Biochemist: A tryptophan sits on one helix of this site, with a tyrosine and a phenylalanine about a turn away. The target is a bacterial methylase, and the design is a 68-residue minibinder.

Target sequence: MKNFSQACENNKKPILEILKIVLKGPGEVLEIGSGSGQHVLYFGEHLPHLNWQPTELPAGISALRDNLSAAPLENILMPRVLDVCQYPWPISSVASIFTANTLHIMAWPDVRHFFKGVGRVLNPNGLLCIYGPFRYSGNYTSESNAYFDRWLKERNPASGIRNFEDVNFLAQEQGLELLHDYSMPANNQLIIWELRHSLMKNLPAC

Starting binder: MKVNFNVLKQLLKENKVLPWDFQAFLQEGGIEAYDEPISEKEERRWMRKLRRKWRKVHRRRRRRGRRR

Predicted structure:
Amino acid sequence: MKNFSQACENNKKPILEILKIVLKGPGEVLEIGSGSGQHVLYFGEHLPHLNWQPTELPAGISALRDNLSAAPLENILMPRVLDVCQYPWPISSVASIFTANTLHIMAWPDVRHFFKGVGRVLNPNGLLCIYGPFRYSGNYTSESNAYFDRWLKERNPASGIRNFEDVNFLAQEQGLELLHDYSMPANNQLIIWELRHSLMKNLPAC
Amino acid sequence: MKVNFNVLKQLLKENKVLPWDFQAFLQEGGIEAYDEPISEKEERRWMRKLRRKWRKVHRRRRRRGRRR
Repeated sequence: MKNFSQACENNKKPILEILKIVLKGPGEVLEIGSGSGQHVLYFGEHLPHLNWQPTELPAGISALRDNLSAAPLENILMPRVLDVCQYPWPISSVASIFTANTLHIMAWPDVRHFFKGVGRVLNPNGLLCIYGPFRYSGNYTSESNAYFDRWLKERNPASGIRNFEDVNFLAQEQGLELLHDYSMPANNQLIIWELRHSLMKNLPAC
Repeated sequence: MKVNFNVLKQLLKENKVLPWDFQAFLQEGGIEAYDEPISEKEERRWMRKLRRKWRKVHRRRRRRGRRR
């Protein structure tokens, strides 16, 4: 398998257990930054009611296609190129969005583009699921995450573990409301937002 | 396990590590990093120890289950 990640193997089962709870209905799930496809293969196998749209940047798309074609599943769609900074996204409407280990890698302006794109393509009452490390009120959830953040910033000063409050503000600007913030193994979170109906966003009260 | 931060960074250069795999190593390996200077002998000792731990943490558990 090209671009294999041991972290994906370690976290796929804990993530699946939460996705089983929150993604019960049928629908298309957009995965942003599918990497090697380890997550989408595992989730596609165990959540057959969902159709998964894997994506990657141009540099990663060929490896992702090769890995997925070696283990084809009917509910995993052909991978598409998606760059969160390039509008319009090649996907117009989805029931849910999942992304793992993306927000702390991209620069903050790209995080803003990510949320704007989510707001454009996520269906009303759709769920946005983000897996990764977060800071809360500027604090790390563990010392290991503090060392990780320091390493990220030394590699790329624009990267880093994001402060939950700043991320949540961007989500709220798109009409997303925090539903759950699950603490996960490895000092990571799985944070779930729900996109409220356009009627709720347009009304003075719910 | 306390490890000098520069030694830890050297391990990562050697392995072209994905960010999320490094995060997993820090957490699952019980690694605490610090900046105190160390001798060359201690650095080499730590590098050997870290290389072994790296392989252990990032290796999938191998099942040798008999299927016959």

How is each candidate judged?

Structural biologist: All structures and effects here are computed predictions, with nothing measured in a lab. Each candidate is made from the working design, the best so far, and compared with it.

Biochemist: What happens with F5→Y, in the binder's first helix?

Structural biologist: It ranks about the same, so F5 stays. The edit adds a hydroxyl to the ring. Neither this candidate nor the start is placed reliably on the target, so there are no contacts to compare.

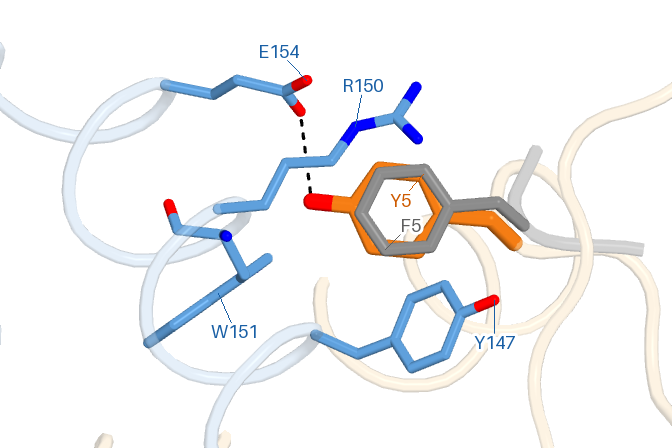
F5→Y with target Y147, R150, W151 and E154, showing the old side chain in gray, the new one in orange and target residues in blue. Here and below, any dashes link polar atoms that lie close in one sampled model; some don't hold up in repeat predictions, and the text doesn't count them.

Biochemist: And F22→V, in the second helix?

Structural biologist: Predicted affinity falls, and F22 is kept. Valine is smaller than phenylalanine and less suited to a helix. Either could matter, but with both placements uncertain, contacts cannot explain the result.

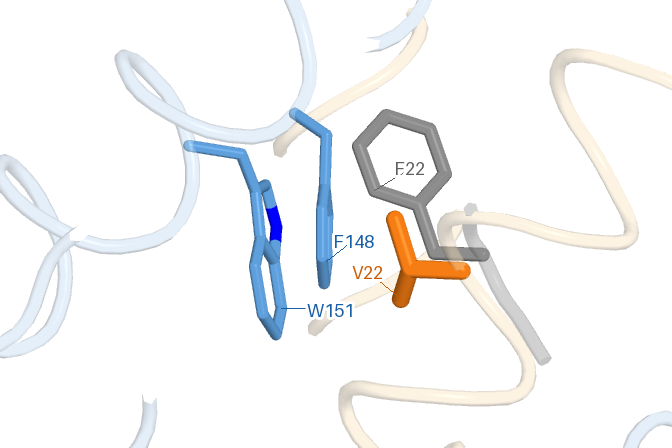
F22→V beside target F148 and W151.

Biochemist: What about R61→W, in the third helix?

Structural biologist: That ranks better and becomes the working design. The binder now has a well-defined position, with W61 resting against target Q6. A broad ring probably offers a firmer packing surface than a flexible, charged arginine.

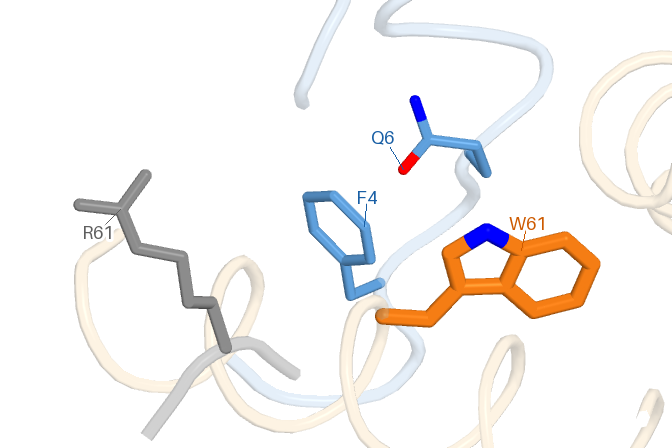
R61→W near target F4 and Q6, with the old binder overlaid on the new pose.

Biochemist: Suppose E28→Y in the second helix comes with R68→Y at the tail.

Structural biologist: The pair is predicted to impair binding and is dropped. Binder E28 only grazes target Q6, while R68 lies near the similarly charged target K12. Removing that repulsion sounds helpful, yet with both tyrosines the placement becomes uncertain. Neither edit can be blamed alone.

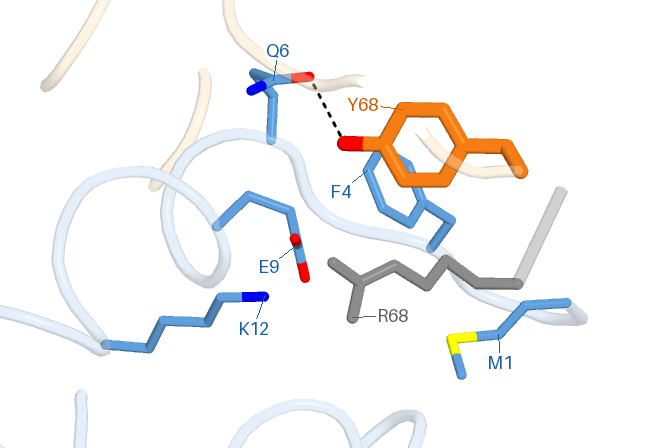
R68→Y with target M1, F4, Q6, E9 and K12.

Biochemist: How does F5→L fare?

Structural biologist: It ranks worse, so F5 remains. Phenylalanine lies against target Y147, R150 and W151, whereas leucine reaches only Y147. Elsewhere, contacts form with target S5 and I105, but others go, including binder D35's packing against Y147. The smaller side chain seems unable to span this patch as a ring does.

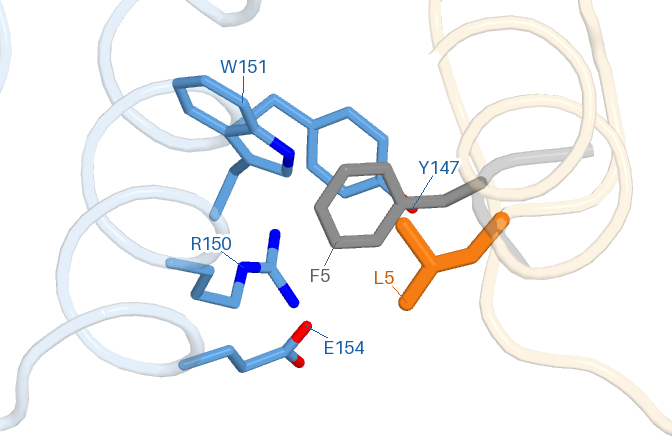
F5→L among target Y147, R150, W151 and E154.

Biochemist: Take K9→E in the first helix, together with G65→S in the third.

Structural biologist: Predicted affinity drops, and neither edit is kept. In the working design, K9 forms a salt bridge with target E154, and G65 makes a backbone-to-backbone hydrogen bond with target M1. The candidate has no dependable placement. Charge reversal or a side chain at position 65 could be responsible, but the pair leaves that open.

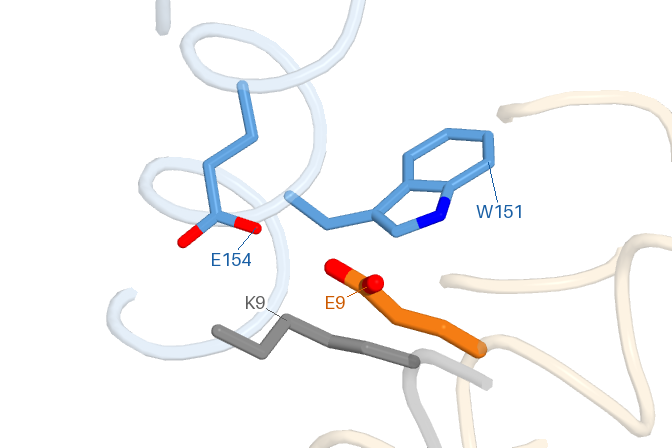
K9→E beside target W151 and E154.

Biochemist: What do F22→A and E28→N do together?

Structural biologist: They rank far worse and are discarded. Binder F22 nestles against target F148 and W151, while E28 merely brushes target Q6. After the edits, the binder's position is unclear. Losing the aromatic ring is the likelier cause, although this candidate does not isolate it.

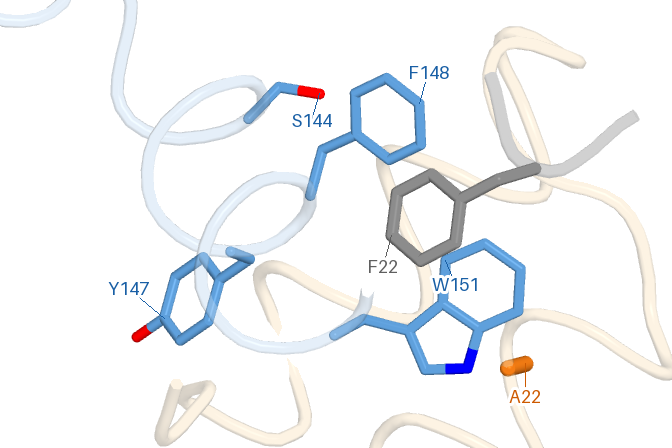
F22→A with target S144, Y147, F148 and W151, the variant overlaid on the earlier design's pose.

Biochemist: And Y34→P, in the second strand?

Structural biologist: Predicted affinity falls sharply, so Y34 stays. It hardly meets target Y147, yet with proline the binder has no trustworthy placement. Proline lacks a backbone amide hydrogen and restricts the chain, so it may distort the strand and displace neighbours such as binder D35.

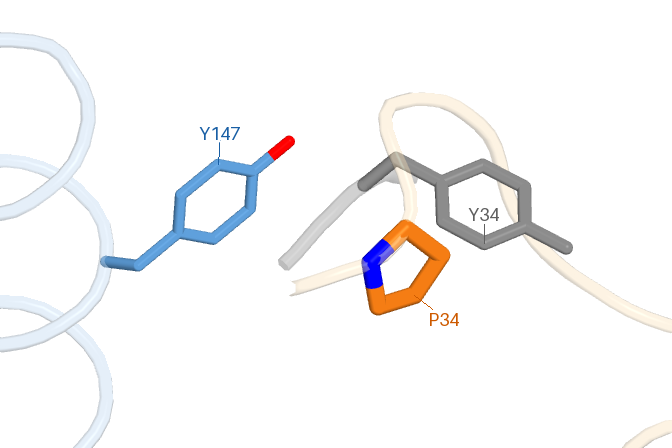
Y34→P near target Y147, the variant overlaid on the earlier design's pose.

Biochemist: What comes of K13→N, in the first helix?

Structural biologist: It ranks far better and joins W61 in the working design. Lysine has no consistent partner, but asparagine hydrogen-bonds to target W151. Its short amide plausibly sits at the right distance for a bond that the long lysine misses. Binder F22 also gains contact with target Y147, and the improvement comes despite binder E32 approaching the like-charged target E143.

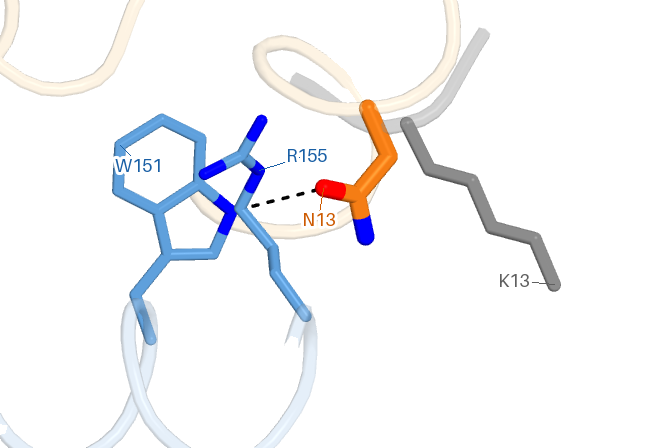
K13→N with target W151 and R155.

Biochemist: How about K9→S?

Structural biologist: Predicted affinity rises, and S9 is carried forward. Lysine leans on target W151 and E154 and forms a salt bridge with the latter. Serine replaces all that with a hydrogen bond to E154. Binder F5 now reaches E154 too, while P19 loses target F148. Perhaps the smaller residue lets the helix settle differently; an exposed salt bridge often contributes little.

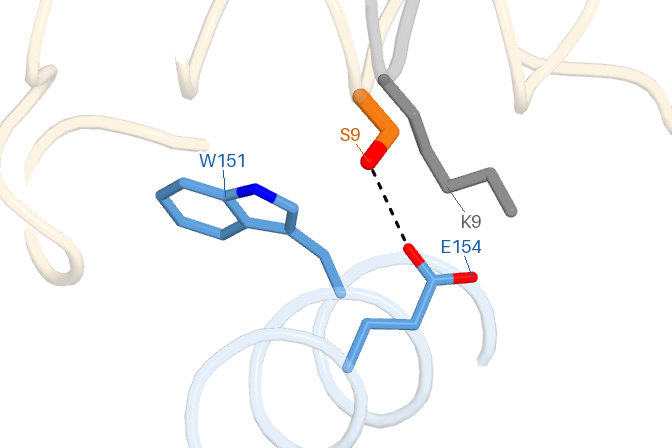
K9→S beside target W151 and E154.

Biochemist: What is the effect of G65→R?

Structural biologist: It is predicted to impair binding, so glycine stays. Arginine lies against target F4, but the backbone bond to target M1 disappears. Binder W61 and R64 both lose F4, and A24 loses target Q6, although Q27 gains target A186. The bulky newcomer appears to displace its neighbours.

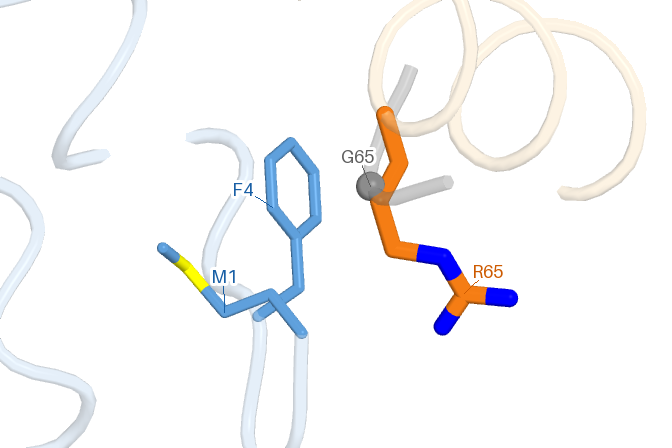
G65→R with target M1 and F4.

Biochemist: And F22→M?

Structural biologist: That candidate ranks far worse, leaving F22 in place. Methionine still touches target F148 and W151 but misses Y147. Binder Q23 also loses its hydrogen bond to target S144, though P19 regains F148. Taken with valine, this suggests that hydrophobicity alone is insufficient and the target's aromatic cluster prefers a flat ring.

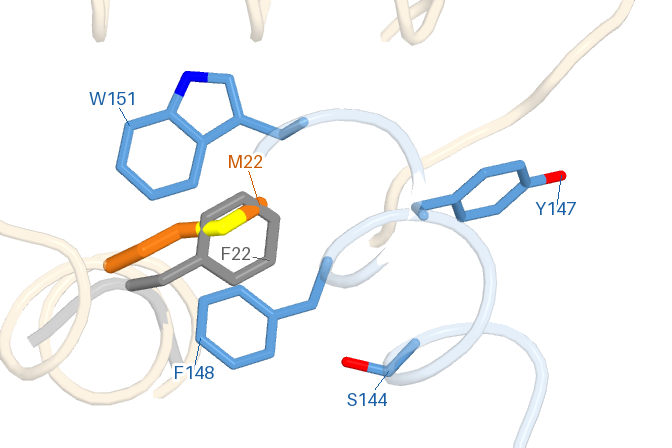
F22→M among target S144, Y147, F148 and W151.

Biochemist: Consider V17→M in a loop, with R64→H in the third helix.

Structural biologist: Together they rank worse, and both are set aside. Methionine turns a glancing contact with target W151 into real packing. Histidine keeps arginine's contact with target F4 and its hydrogen bond to Q6, but no longer lies against Q6. Binder F22, A24 and W61 lose target Y147, Q6 and F4, respectively. Those losses may outweigh the gains, whichever edit causes them.

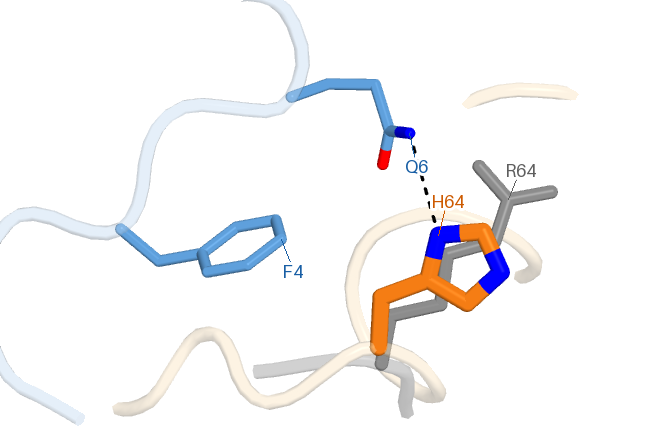
R64→H beside target F4 and Q6.

Biochemist: What about W20→E in the second helix, with A33→I in the second strand?

Structural biologist: The pair is predicted to improve binding, and both enter the working design. Glutamate keeps tryptophan's hydrogen bond to target S5 and its contact with N101, and adds packing against S5 and A7. Isoleucine, like alanine, rests on target Y147. Binder L18 gains target S5 and P19 regains F148, while binder D35 loses a backbone hydrogen bond to Y147. A closer fit around S5 may explain it, but the credit cannot be divided.

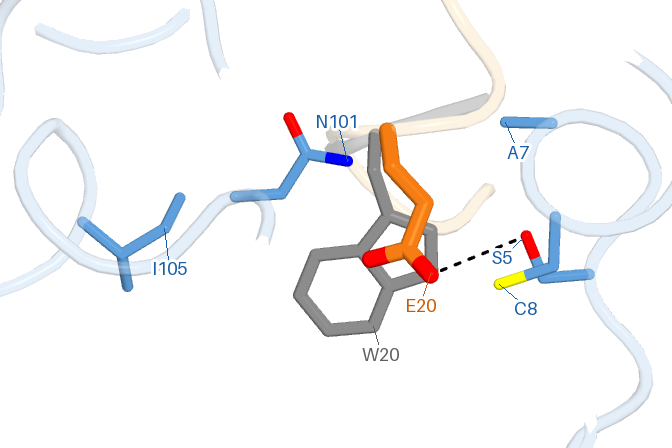
W20→E with target S5, A7, C8, N101 and I105.

Biochemist: Where does E28→D rank?

Structural biologist: About level, so E28 is retained. Both acids only skim target Q6, which probably makes their length unimportant. Binder W61 loses contact with target F4 without an evident cost.

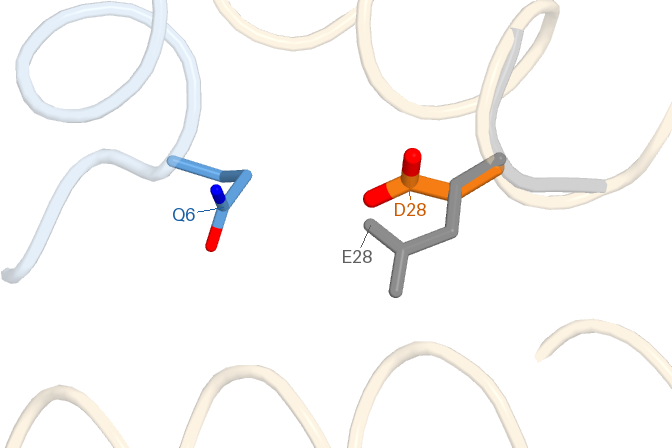
E28→D near target Q6.

Biochemist: And I33→V?

Structural biologist: Predicted affinity is essentially unchanged, and I33 stays. Both branched side chains sit against target Y147, and with valine, binder D35 recovers its backbone hydrogen bond to that residue. Isoleucine's extra carbon seems dispensable.

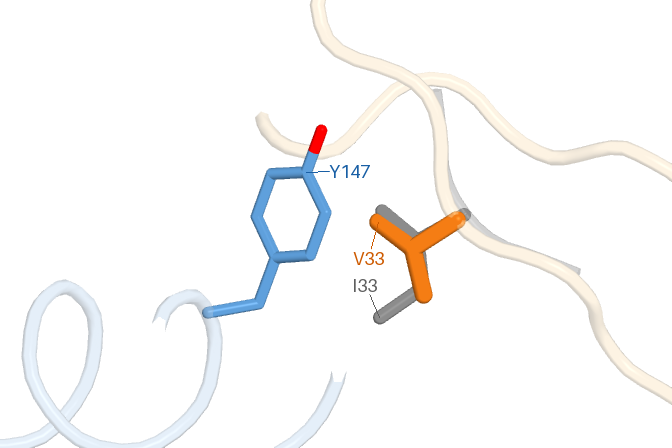
I33→V beside target Y147.

Biochemist: What does S9→E do?

Structural biologist: It leaves the ranking much as it is, so S9 remains. Serine's hydrogen bond gives way to packing against target W151 and E154, with like charges close together, and binder F5 loses E154. Added packing may offset the repulsion. This also cautions against blaming glutamate alone for the K9→E and G65→S result, although the surrounding sequence differs.

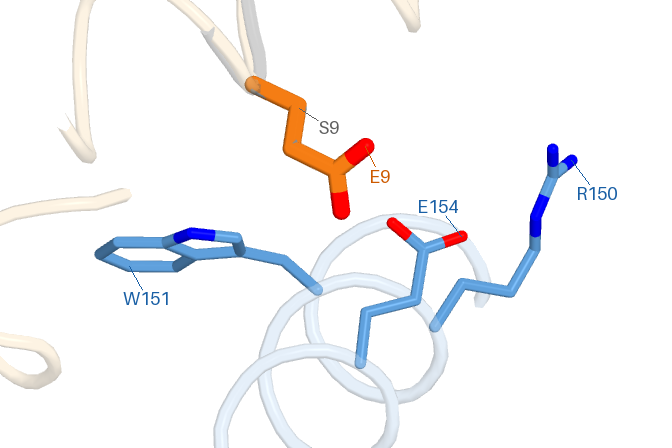
S9→E with target R150, W151 and E154.

Biochemist: Which design ranks best overall?

Structural biologist: The one carrying K9→S, K13→N, W20→E, A33→I and R61→W. It ranks far better than the start, and its interface is predicted with confidence.

Its sequence: MKVNFNVLSQLLNENKVLPEDFQAFLQEGGIEIYDEPISEKEERRWMRKLRRKWRKVHRRWRRRGRRR

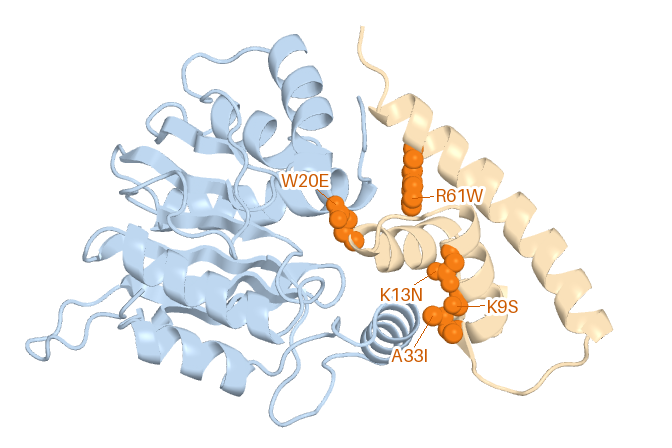
The whole final complex, with the target in pale blue, the binder in pale orange and side chains that differ from the start as orange spheres.

Biochemist: So what does this target want from a binder?

Structural biologist: The predictions favor aromatic rings at binder positions 5 and 22, covering the target helix that carries Y147, F148 and W151. Binder L12 and an isoleucine or valine at 33 extend that packing. Around it, they favor short polar side chains, above all N13 bonding to target W151, and also S9 bonding to target E154, where a salt bridge appears unnecessary. Binder Q23 bonds to target S144 and N145, and D35 pairs with target R150, though no edit tests either.

Near the target's N-terminus, binder E20 and D21 hydrogen-bond to S5, while W61 and R64 cover target F4 and Q6. The predictions favor a large ring at 61 and glycine at 65, whose backbone meets target M1.

They disfavor trading either phenylalanine for a non-aromatic side chain, putting proline in the strand at 34, or crowding position 65. A new contact is a poor bargain if it costs the neighbouring residues theirs.